Side-chain swaps in a minibinder against a Granulicella TPR protein

The target was a tetratricopeptide TPR_1 repeat-containing protein from Granulicella.

Target sequence: MRETVEALSKAGKHLEACELLEKLATLSPHNPLIWNDLGVQYEAAGEMDKALDALRRSHQADSTYPPALYNLGKFTLDRFIGFHKAGLAAKEEVQGMLIEAIDLLNANLDRDPDNADGHYQLALAYGLNQDERMALAHMTVALRLRQTFEAPSPWRIERAP

Starting binder sequence: SKEEEFREAFRKKKKEVEEEGDDELKSLILAFLINLGKILGLIDREAIIDLAEEAGFGELDLEELADLLESDDSGAFTRFFQLVFELARR

Folding the sequences together gives this model.
């Protein structure tokens, strides 16, 4: 059944994949993997509200499941960026989304510390939260994990050549 | 405008980091800010090129830098920073 979901996703039939995943979630409502996959397919279909709901259900099923920690964190950050573009970032509830994204991405990195994409997303989130030091630290780690760039010595703040 | 406010903030940060005398750190901070401005939709391609020149990246191919930032993949992001840091090591 998951092989069928993968085939539908590769064919760009994301809503059909969602229909199948919703049936699977009914049969296994405590399986965080199914809810996470549903959230990913909803996002690919442009259904961000449904994507976030499915990812929250994945997180509720297992609060330590690393794919959901990453995806929920990333999509929450994407939603914050959308609000920021609309001039709504100053609202307390919108700022709470940024803090939630940071917490989720940190939790993902606690479980999967070599997730280069997680470090990149967290660097963006810290930069948007005006935490320059944390933003630069995580950007450096993301670049090093990609193995196409060595971090310069200034990343270590006390070193003066 | 939001772009003008961003440009002003960028120039303020540029002055702050130039006073520290660490060219590699300056390049990281300014490249990161240009990336954020693009992600937030605050600057268009022309502004990316202007700010990259103001940041001191003018010896690089500024059209290539803009192409990399407009791409949606992580490999382009990594190459953007790699080019900036290679220049800063001069």
């Amino acid at each position: 059944m998951r092989e069928t979901v993968e085939a539908l996703s590769k064919a760009g039939k994301h809503l059909e994949a969602c229909e199948l995943l919703e049936k699977l979630a009914t049969l296994s409502p405590h399986n965080p993997l199914i809810w996470n996959d549903l959230g990913v397919q909803y996002e690919a279909a442009g259904e961000m509200d449904k994507a976030l709901d499915a990812l929250r259900r994945s997180h509720q099923a297992d609060s330590t499941y690393p794919p959901a920690l990453y995806n929920l964190g990333k999509f929450t950050l994407d939603r914050f960026i959308g609000f920021h573009k609309a001039g709504l970032a100053a609202k307390e509830e919108v700022q709470g989304m940024l803090i939630e994204a940071i917490d989720l991405l940190n939790a993902n990195l606690d479980r999967d510390p070599d997730n280069a994409d997680g470090h990149y997303q967290l660097a963006l989130a810290y930069g948007l939260n005006q935490d320059e030091r944390m933003a630069l630290a995580h950007m450096t780690v993301a670049l090093r994990l990609r193995q196409t760039f060595e971090a310069p010595s200034p990343w270590r703040i006390e070193r003066a050549p | 405008s939001k772009e003008e406010e961003f440009r002003e903030a960028f120039r303020k940060k540029k002055k702050e980091v130039e006073e520290e005398g660490d060219d590699e750190l300056k390049s990281l901070i300014l490249a990161f800010l240009i990336n954020l401005g693009k992600i937030l939709g605050l600057i268009d391609r022309e502004a990316i090129i202007d700010l990259a020149e103001e940041a001191g990246f003018g010896e690089l191919d500024l059209e290539e830098l803009a192409d990399l930032l407009e791409s949606d993949d992580s490999g382009a992001f990594t190459r953007f920073f790699q080019l900036v840091f290679e220049l800063a090591r001069r």

All structures and binding effects described here were predicted by computation, and none was measured.

The first step made two swaps in helix 2 of the binder, Leu25Phe and Leu28Phe, and the modelled interaction got weaker. Leu25 had made no consistent contact, while Leu28 had grazed the target's Leu136, Met139 and Thr140. The variant could not be placed reliably, so crowding by the larger rings was only a possible explanation. The starting design remained the parent sequence, meaning the best so far and the basis for the next comparison.

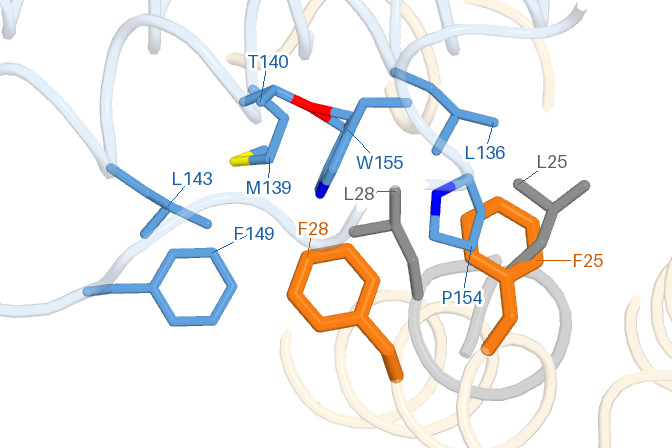
Leu25Phe and Leu28Phe, laid onto the parent's pose near target Leu136, Met139 and Thr140, with old side chains gray, new ones orange and target residues blue. Here and below, any dashes link polar atoms that lie close in one sampled model; some don't hold up in repeat predictions, and the text doesn't count them.

Thr78Met, in helix 5, was predicted to boost binding greatly. Threonine had rested against the target's Thr148, whereas methionine, in a shifted pose, reached Tyr120, Ala142 and Arg146. The binder's Phe81 also gained contact with target Met139. A long, flexible, nonpolar side chain probably filled this space better than a short polar one. Met78 entered the parent sequence.

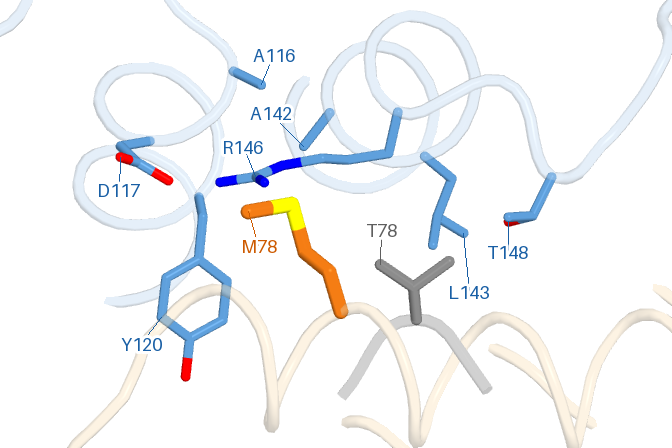
Thr78Met with target Tyr120, Ala142, Arg146 and Thr148.

With Phe32Val, in helix 2, the modelled interaction got much weaker. The ring had lain across the target's Ala123, Leu124, Gly127, Ala135 and Met139, but valine only brushed Ala135. The pose moved, and although binder Gln82 and Phe85 picked up target Leu143, binder Ile29 lost target Leu136. Valine seemed too small to cover this nonpolar patch, and Phe32 stayed.

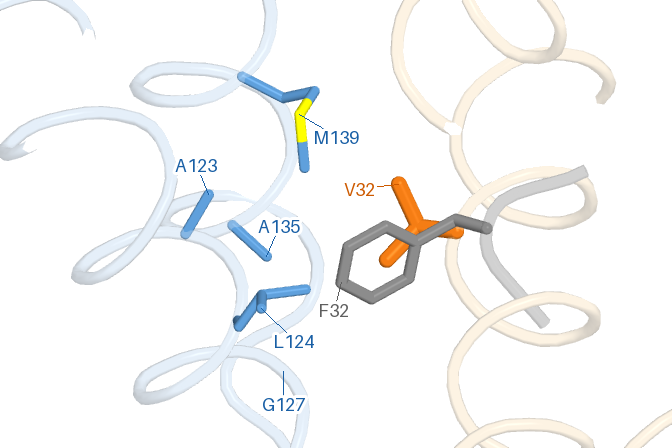
Phe32Val with target Ala123, Leu124, Gly127, Ala135 and Met139.

The next step paired Lys13Asp in helix 1 with Phe85Leu in helix 5 and was predicted to diminish binding sharply. Lys13 had formed a salt bridge with target Glu132, and Phe85 had leaned on target Phe149. No dependable pose emerged for the variant. An acid facing Glu132 could have turned attraction into repulsion, though this step did not separate the swaps. The pair was dropped.

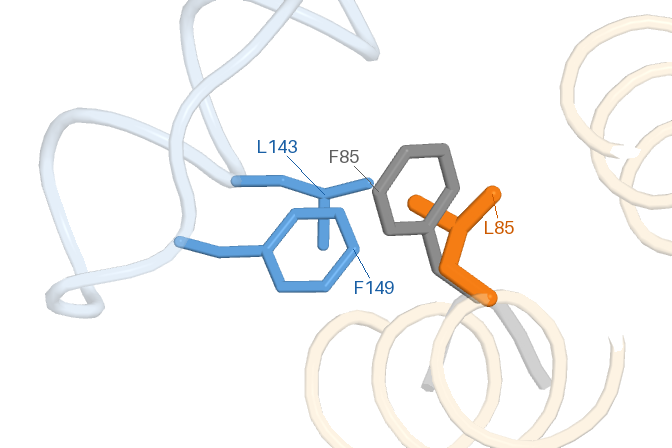
Phe85Leu with target Leu143 and Phe149.

Phe32Ile together with Arg89Ile made the modelled interaction far weaker. Isoleucine at 32 met the target's Ala135, Leu136 and Met139 but gave up the ring's contacts with Ala123, Leu124 and Gly127. In helix 5, position 89 lost a faint contact with target Phe149 and Glu150. Given the valine result, the missing ring was the likelier cause. Neither swap was kept.

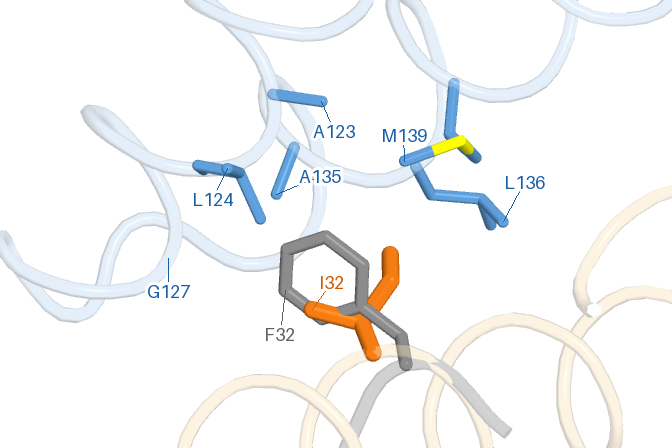
Phe32Ile with target Ala123, Leu124, Gly127, Ala135, Leu136 and Met139.

Leu36Ala, one turn further along helix 2, was predicted to diminish binding greatly. Leucine had covered the target's Gly127 and Leu128, and the alanine variant had no trustworthy placement. Because glycine has no side chain, a partner must reach in to touch it, and alanine was presumably too short. Leu36 was retained.

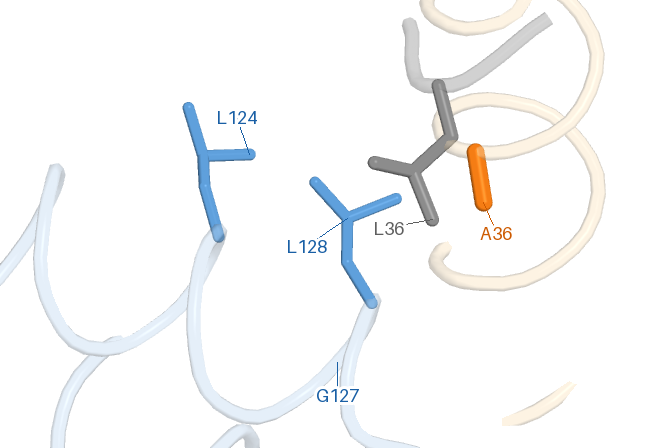
Leu36Ala with target Leu124, Gly127 and Leu128.

After Phe85Tyr, the modelled interaction got weaker. Tyrosine preserved the contact with target Phe149 and added Pro152, so the contacts did not explain the loss. A hydroxyl can be costly in nonpolar surroundings, but that remained conjecture here. The parent sequence was unchanged.

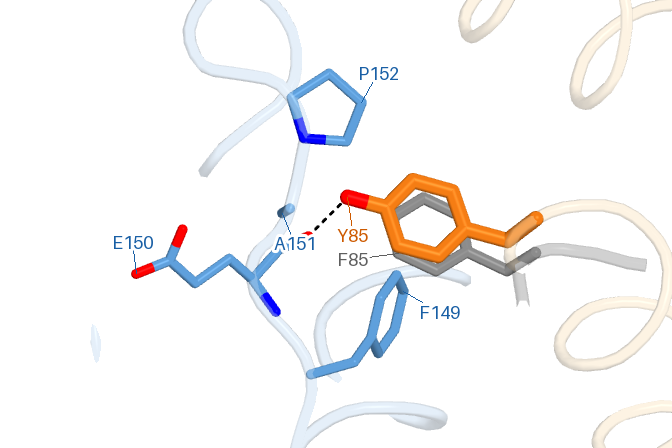
Phe85Tyr with target Phe149 and Pro152.

Gly75Ser and Phe85Leu, both in helix 5, were together predicted to boost binding substantially. Gly75 had skimmed target Arg146, while serine made no lasting contact. Leu85 exchanged the ring's contact with target Phe149 for a light touch on Leu143. These contacts did not account for the gain, although replacing a flexible glycine may have steadied the helix. Both swaps joined the parent sequence, with the credit unresolved. Since Leu85 was tolerated here, Lys13Asp became the stronger suspect in the earlier pair.

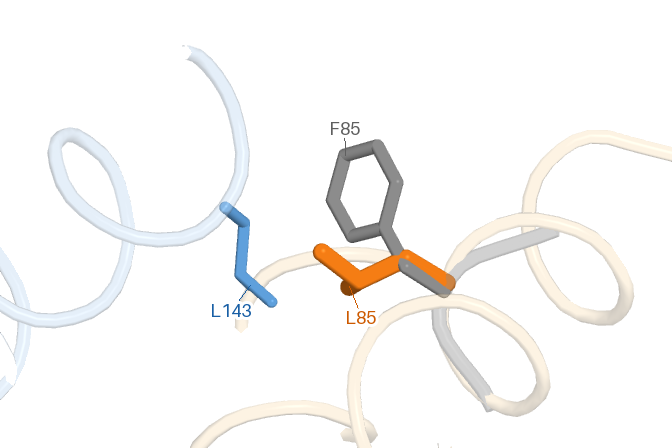
Phe85Leu near target Leu143, with the old binder laid onto the new pose.

Leu40Tyr, in helix 2, left the modelled interaction much weaker. Both side chains sat against the target's His84 and Leu128, but the variant lost a hydrogen bond between binder Asn35 and target Tyr120. The bulkier ring may have disturbed how the helix was seated, with the cost appearing away from the swap itself. Leucine stayed.

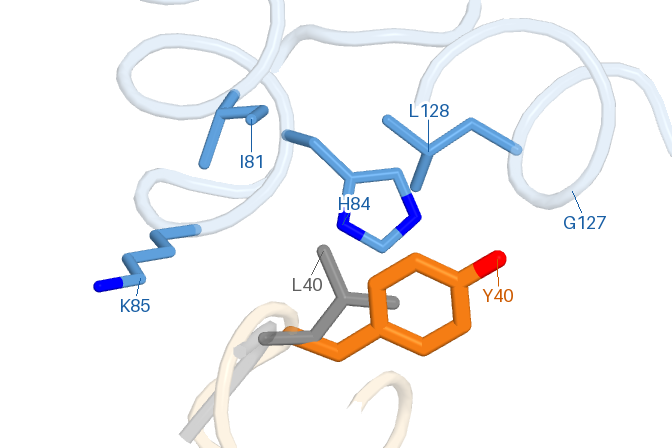
Leu40Tyr with target His84 and Leu128.

Combining Leu28Gly in helix 2 with Gln82His in helix 5 was predicted to diminish binding severely. Leu28 had pressed against target Leu136 in this parent, and glycine hardly reached it. Histidine firmed up a marginal contact with target Leu143 and formed a hydrogen bond to Gln147, but the pose shifted and binder Ser74 lost its hydrogen bond to target Asp117. Glycine plausibly removed packing and loosened its helix, though histidine could also have contributed. Both swaps were discarded.

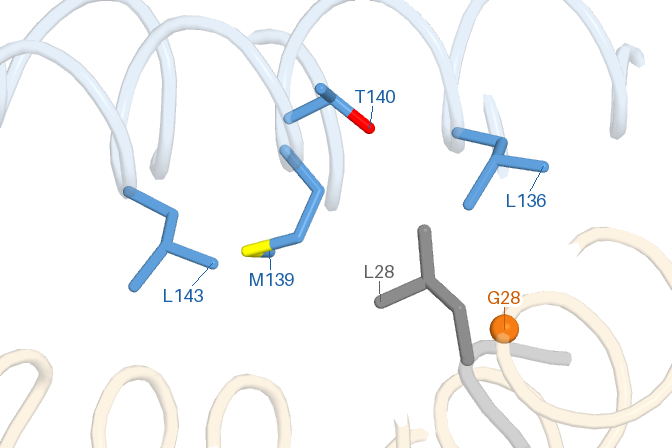
Leu28Gly with target Leu136, Met139, Thr140 and Leu143.

A step with Gly41Leu, in a loop, and Met78Arg made the modelled interaction far weaker. Gly41 had been just within reach of target Lys85, while Met78 had nestled among the target's Tyr120, Ala142, Leu143 and Arg146. The variant's pose was uncertain. Arginine may have brought a positive charge into a largely nonpolar site beside Arg146, or the loop may have needed glycine's flexibility. Neither swap was carried forward.

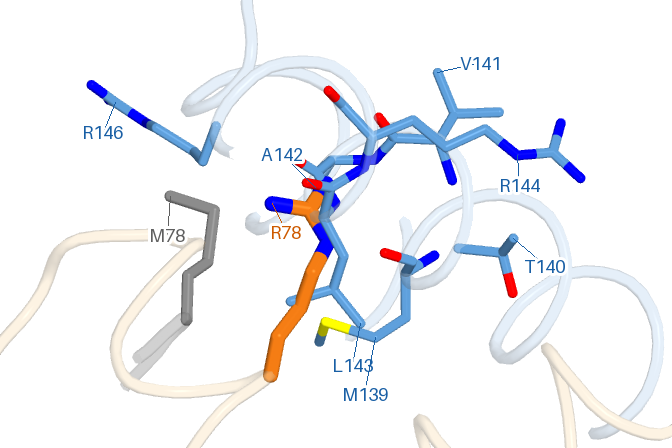
Met78Arg, laid onto the parent's pose, with target Ala142, Leu143 and Arg146.

Ile39Arg in helix 2, along with Leu68Phe in helix 4, was predicted to diminish binding. Isoleucine had touched the target's Ile81 and Leu124. Arginine kept Leu124 but traded Ile81 for a salt bridge with Asp78, and position 68 had no regular target partner in either form. As the pose moved, binder Phe77 and Met78 gained target Met139, while binder Leu28 lost target Leu136. The new salt bridge apparently did not offset the other changes, and the parent sequence stood.

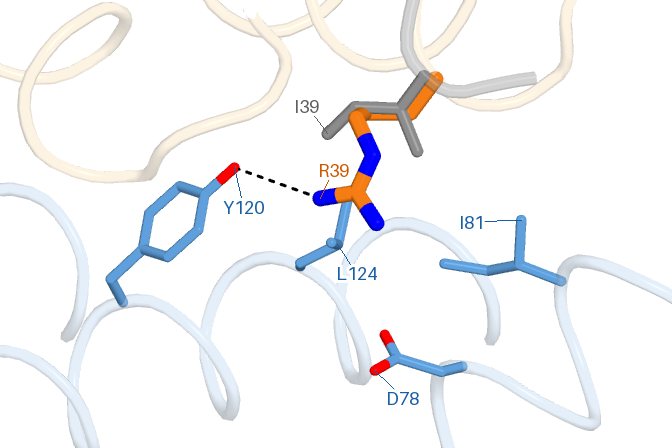
Ile39Arg with target Asp78, Ile81 and Leu124.

With Phe32Tyr the modelled interaction got weaker. Tyrosine formed a hydrogen bond to the backbone of target Ala123 and still met Ala135 and Met139, but the packing against Leu124 and Gly127 was gone. Taken with the valine and isoleucine variants, this suggested a site suited to a broad ring without a polar tip. Phe32 was kept.

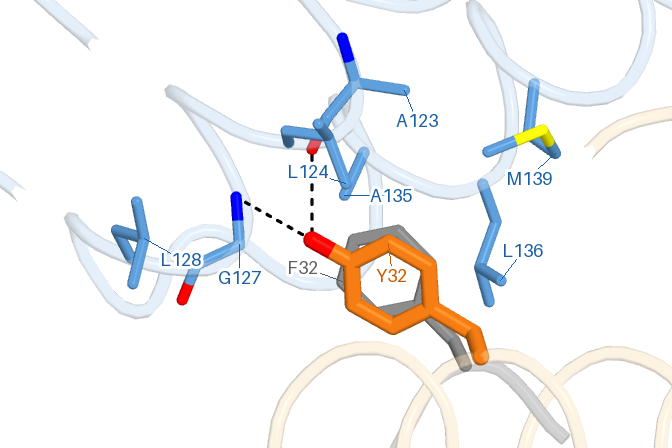
Phe32Tyr with target Ala123, Leu124, Gly127, Ala135 and Met139.

Leu28Phe, this time alone, was predicted to diminish binding greatly. Where leucine had met target Leu136, the ring also reached Ala135 and Met139, and binder Ile29 gained contact with target Glu132. The added contacts did not explain the loss. Every variant with phenylalanine or glycine at 28 had fared worse, which was consistent with a preference for a medium-sized side chain. Leu28 remained.

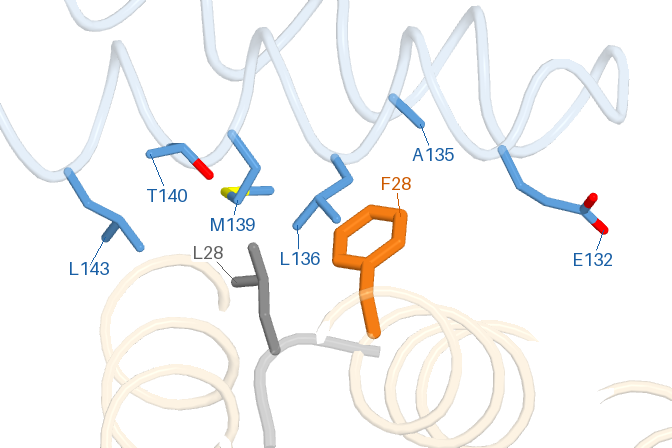
Leu28Phe with target Glu132, Ala135, Leu136 and Met139.

Leu83Arg, in helix 5, gave a much weaker modelled interaction. Leucine had made no persistent target contact, whereas arginine lay against target Trp155. Binder Phe77 gained target Met139, but binder Arg90 came close to the similarly charged target Arg159. That repulsion, or the loss of a leucine that supported the binder's own fold, might have been responsible. The swap was set aside.

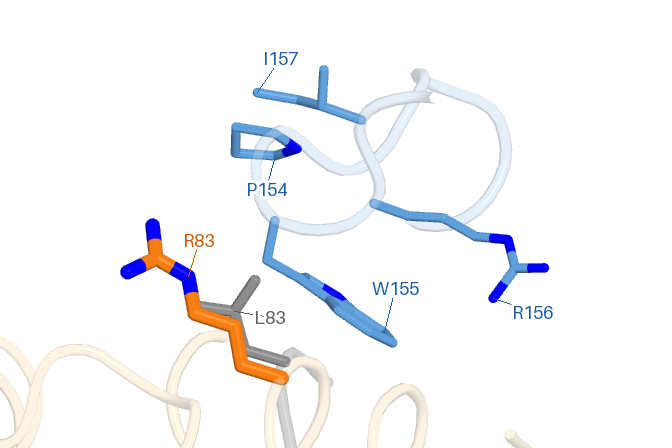
Leu83Arg with target Pro154, Trp155, Arg156 and Ile157.

Gln82Met with Leu85Phe, which restored the starting residue at 85, was predicted to diminish binding. Gln82 and Leu85 had each grazed target Leu143, and neither replacement held a contact. The result agreed with leucine being preferable at 85, but the accompanying swap left that unproven. The parent sequence kept Gln82 and Leu85.

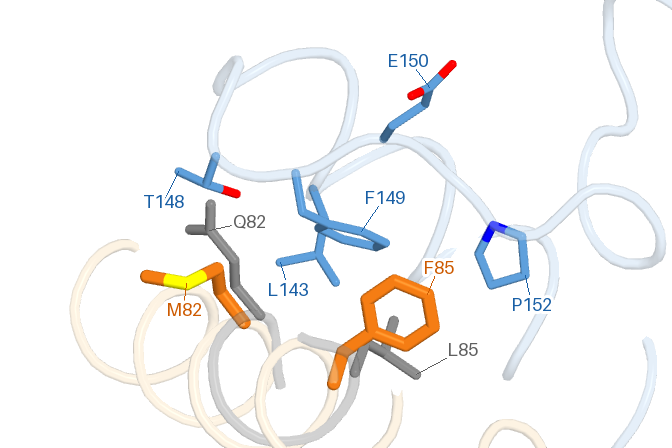
Gln82Met and Leu85Phe with target Leu143, Thr148 and Phe149.

With Ile29Lys, in helix 2, the modelled interaction got stronger. Lysine maintained isoleucine's contact with target Leu136 and also lay against Glu132, while binder Phe32 gained Leu136. Its hydrocarbon stem probably suited the leucine and its positive tip the nearby acid, although no salt bridge was seen. Lys29 was taken into the parent sequence.

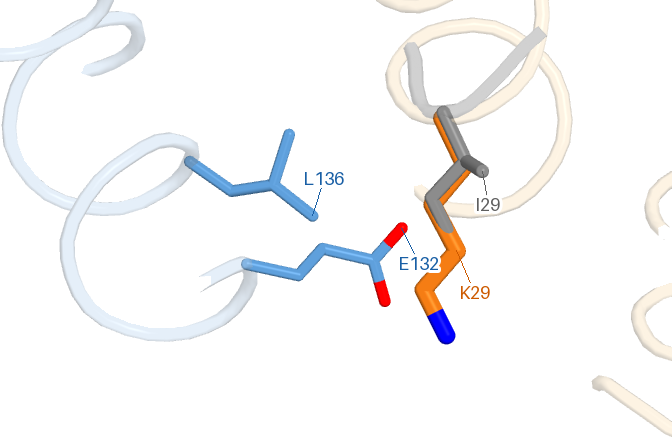
Ile29Lys with target Glu132 and Leu136.

Phe77Trp in helix 5 and Arg90Trp at the binder's C terminus left predicted binding about the same. Either ring at 77 rested on target Tyr120, and neither residue at 90 engaged the target consistently. The similar contacts matched the similar outcome, and the swaps were not adopted.

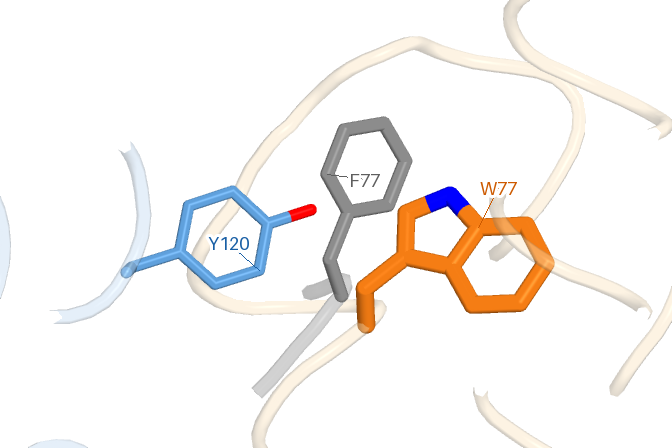
Phe77Trp with target Tyr120.

The best design of the series carried Ile29Lys, Gly75Ser, Thr78Met and Phe85Leu. Its modelled interaction was far stronger than that of the starting design, and its interface was predicted with confidence.

Final binder sequence: SKEEEFREAFRKKKKEVEEEGDDELKSLKLAFLINLGKILGLIDREAIIDLAEEAGFGELDLEELADLLESDDSSAFMRFFQLVLELARR

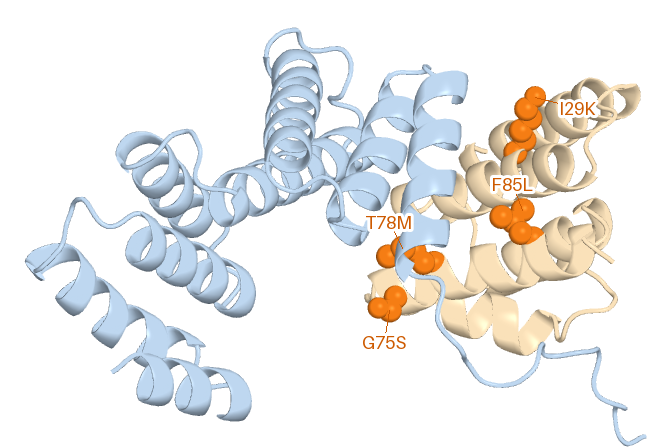
The whole final complex, with the target pale blue, the binder pale orange and the side chains that differ from the start as orange spheres.

Overall, the predictions favored a largely nonpolar binder face built from helices 2 and 5. On helix 2, they called for phenylalanine at 32, spanning the target surface from Ala123, Leu124 and Gly127 to Ala135, Leu136 and Met139. Medium-sized aliphatic residues flanked it, with Leu28 on target Leu136, Leu36 on target Gly127 and Leu128, Ile39 on target Ile81 and Leu124, and Leu40 on target His84 and Leu128. On helix 5, they favored methionine at 78 among the target's Tyr120, Ala142, Leu143 and Arg146. It was accompanied by an aromatic ring at 77 on target Tyr120 and by Phe81, never varied, on target Met139 and Leu143. Ser75 and Leu85 were favored as a pair.

Around this core, the predictions favored lysines at binder positions 13 and 29 near target Glu132, and poses that kept the hydrogen bonds from binder Asn35 to target Tyr120 and from binder Ser74 to target Asp117. They argued against smaller side chains at 32 or 36, phenylalanine at 28, tyrosine at 32, 40 or 85, and arginine at 83. Paired swaps cast less certain doubt on aspartate at 13, glycine at 28 and arginine at 39 or 78. Preserving the nonpolar fit was generally predicted to serve better than trading part of it for a new hydrogen bond or salt bridge.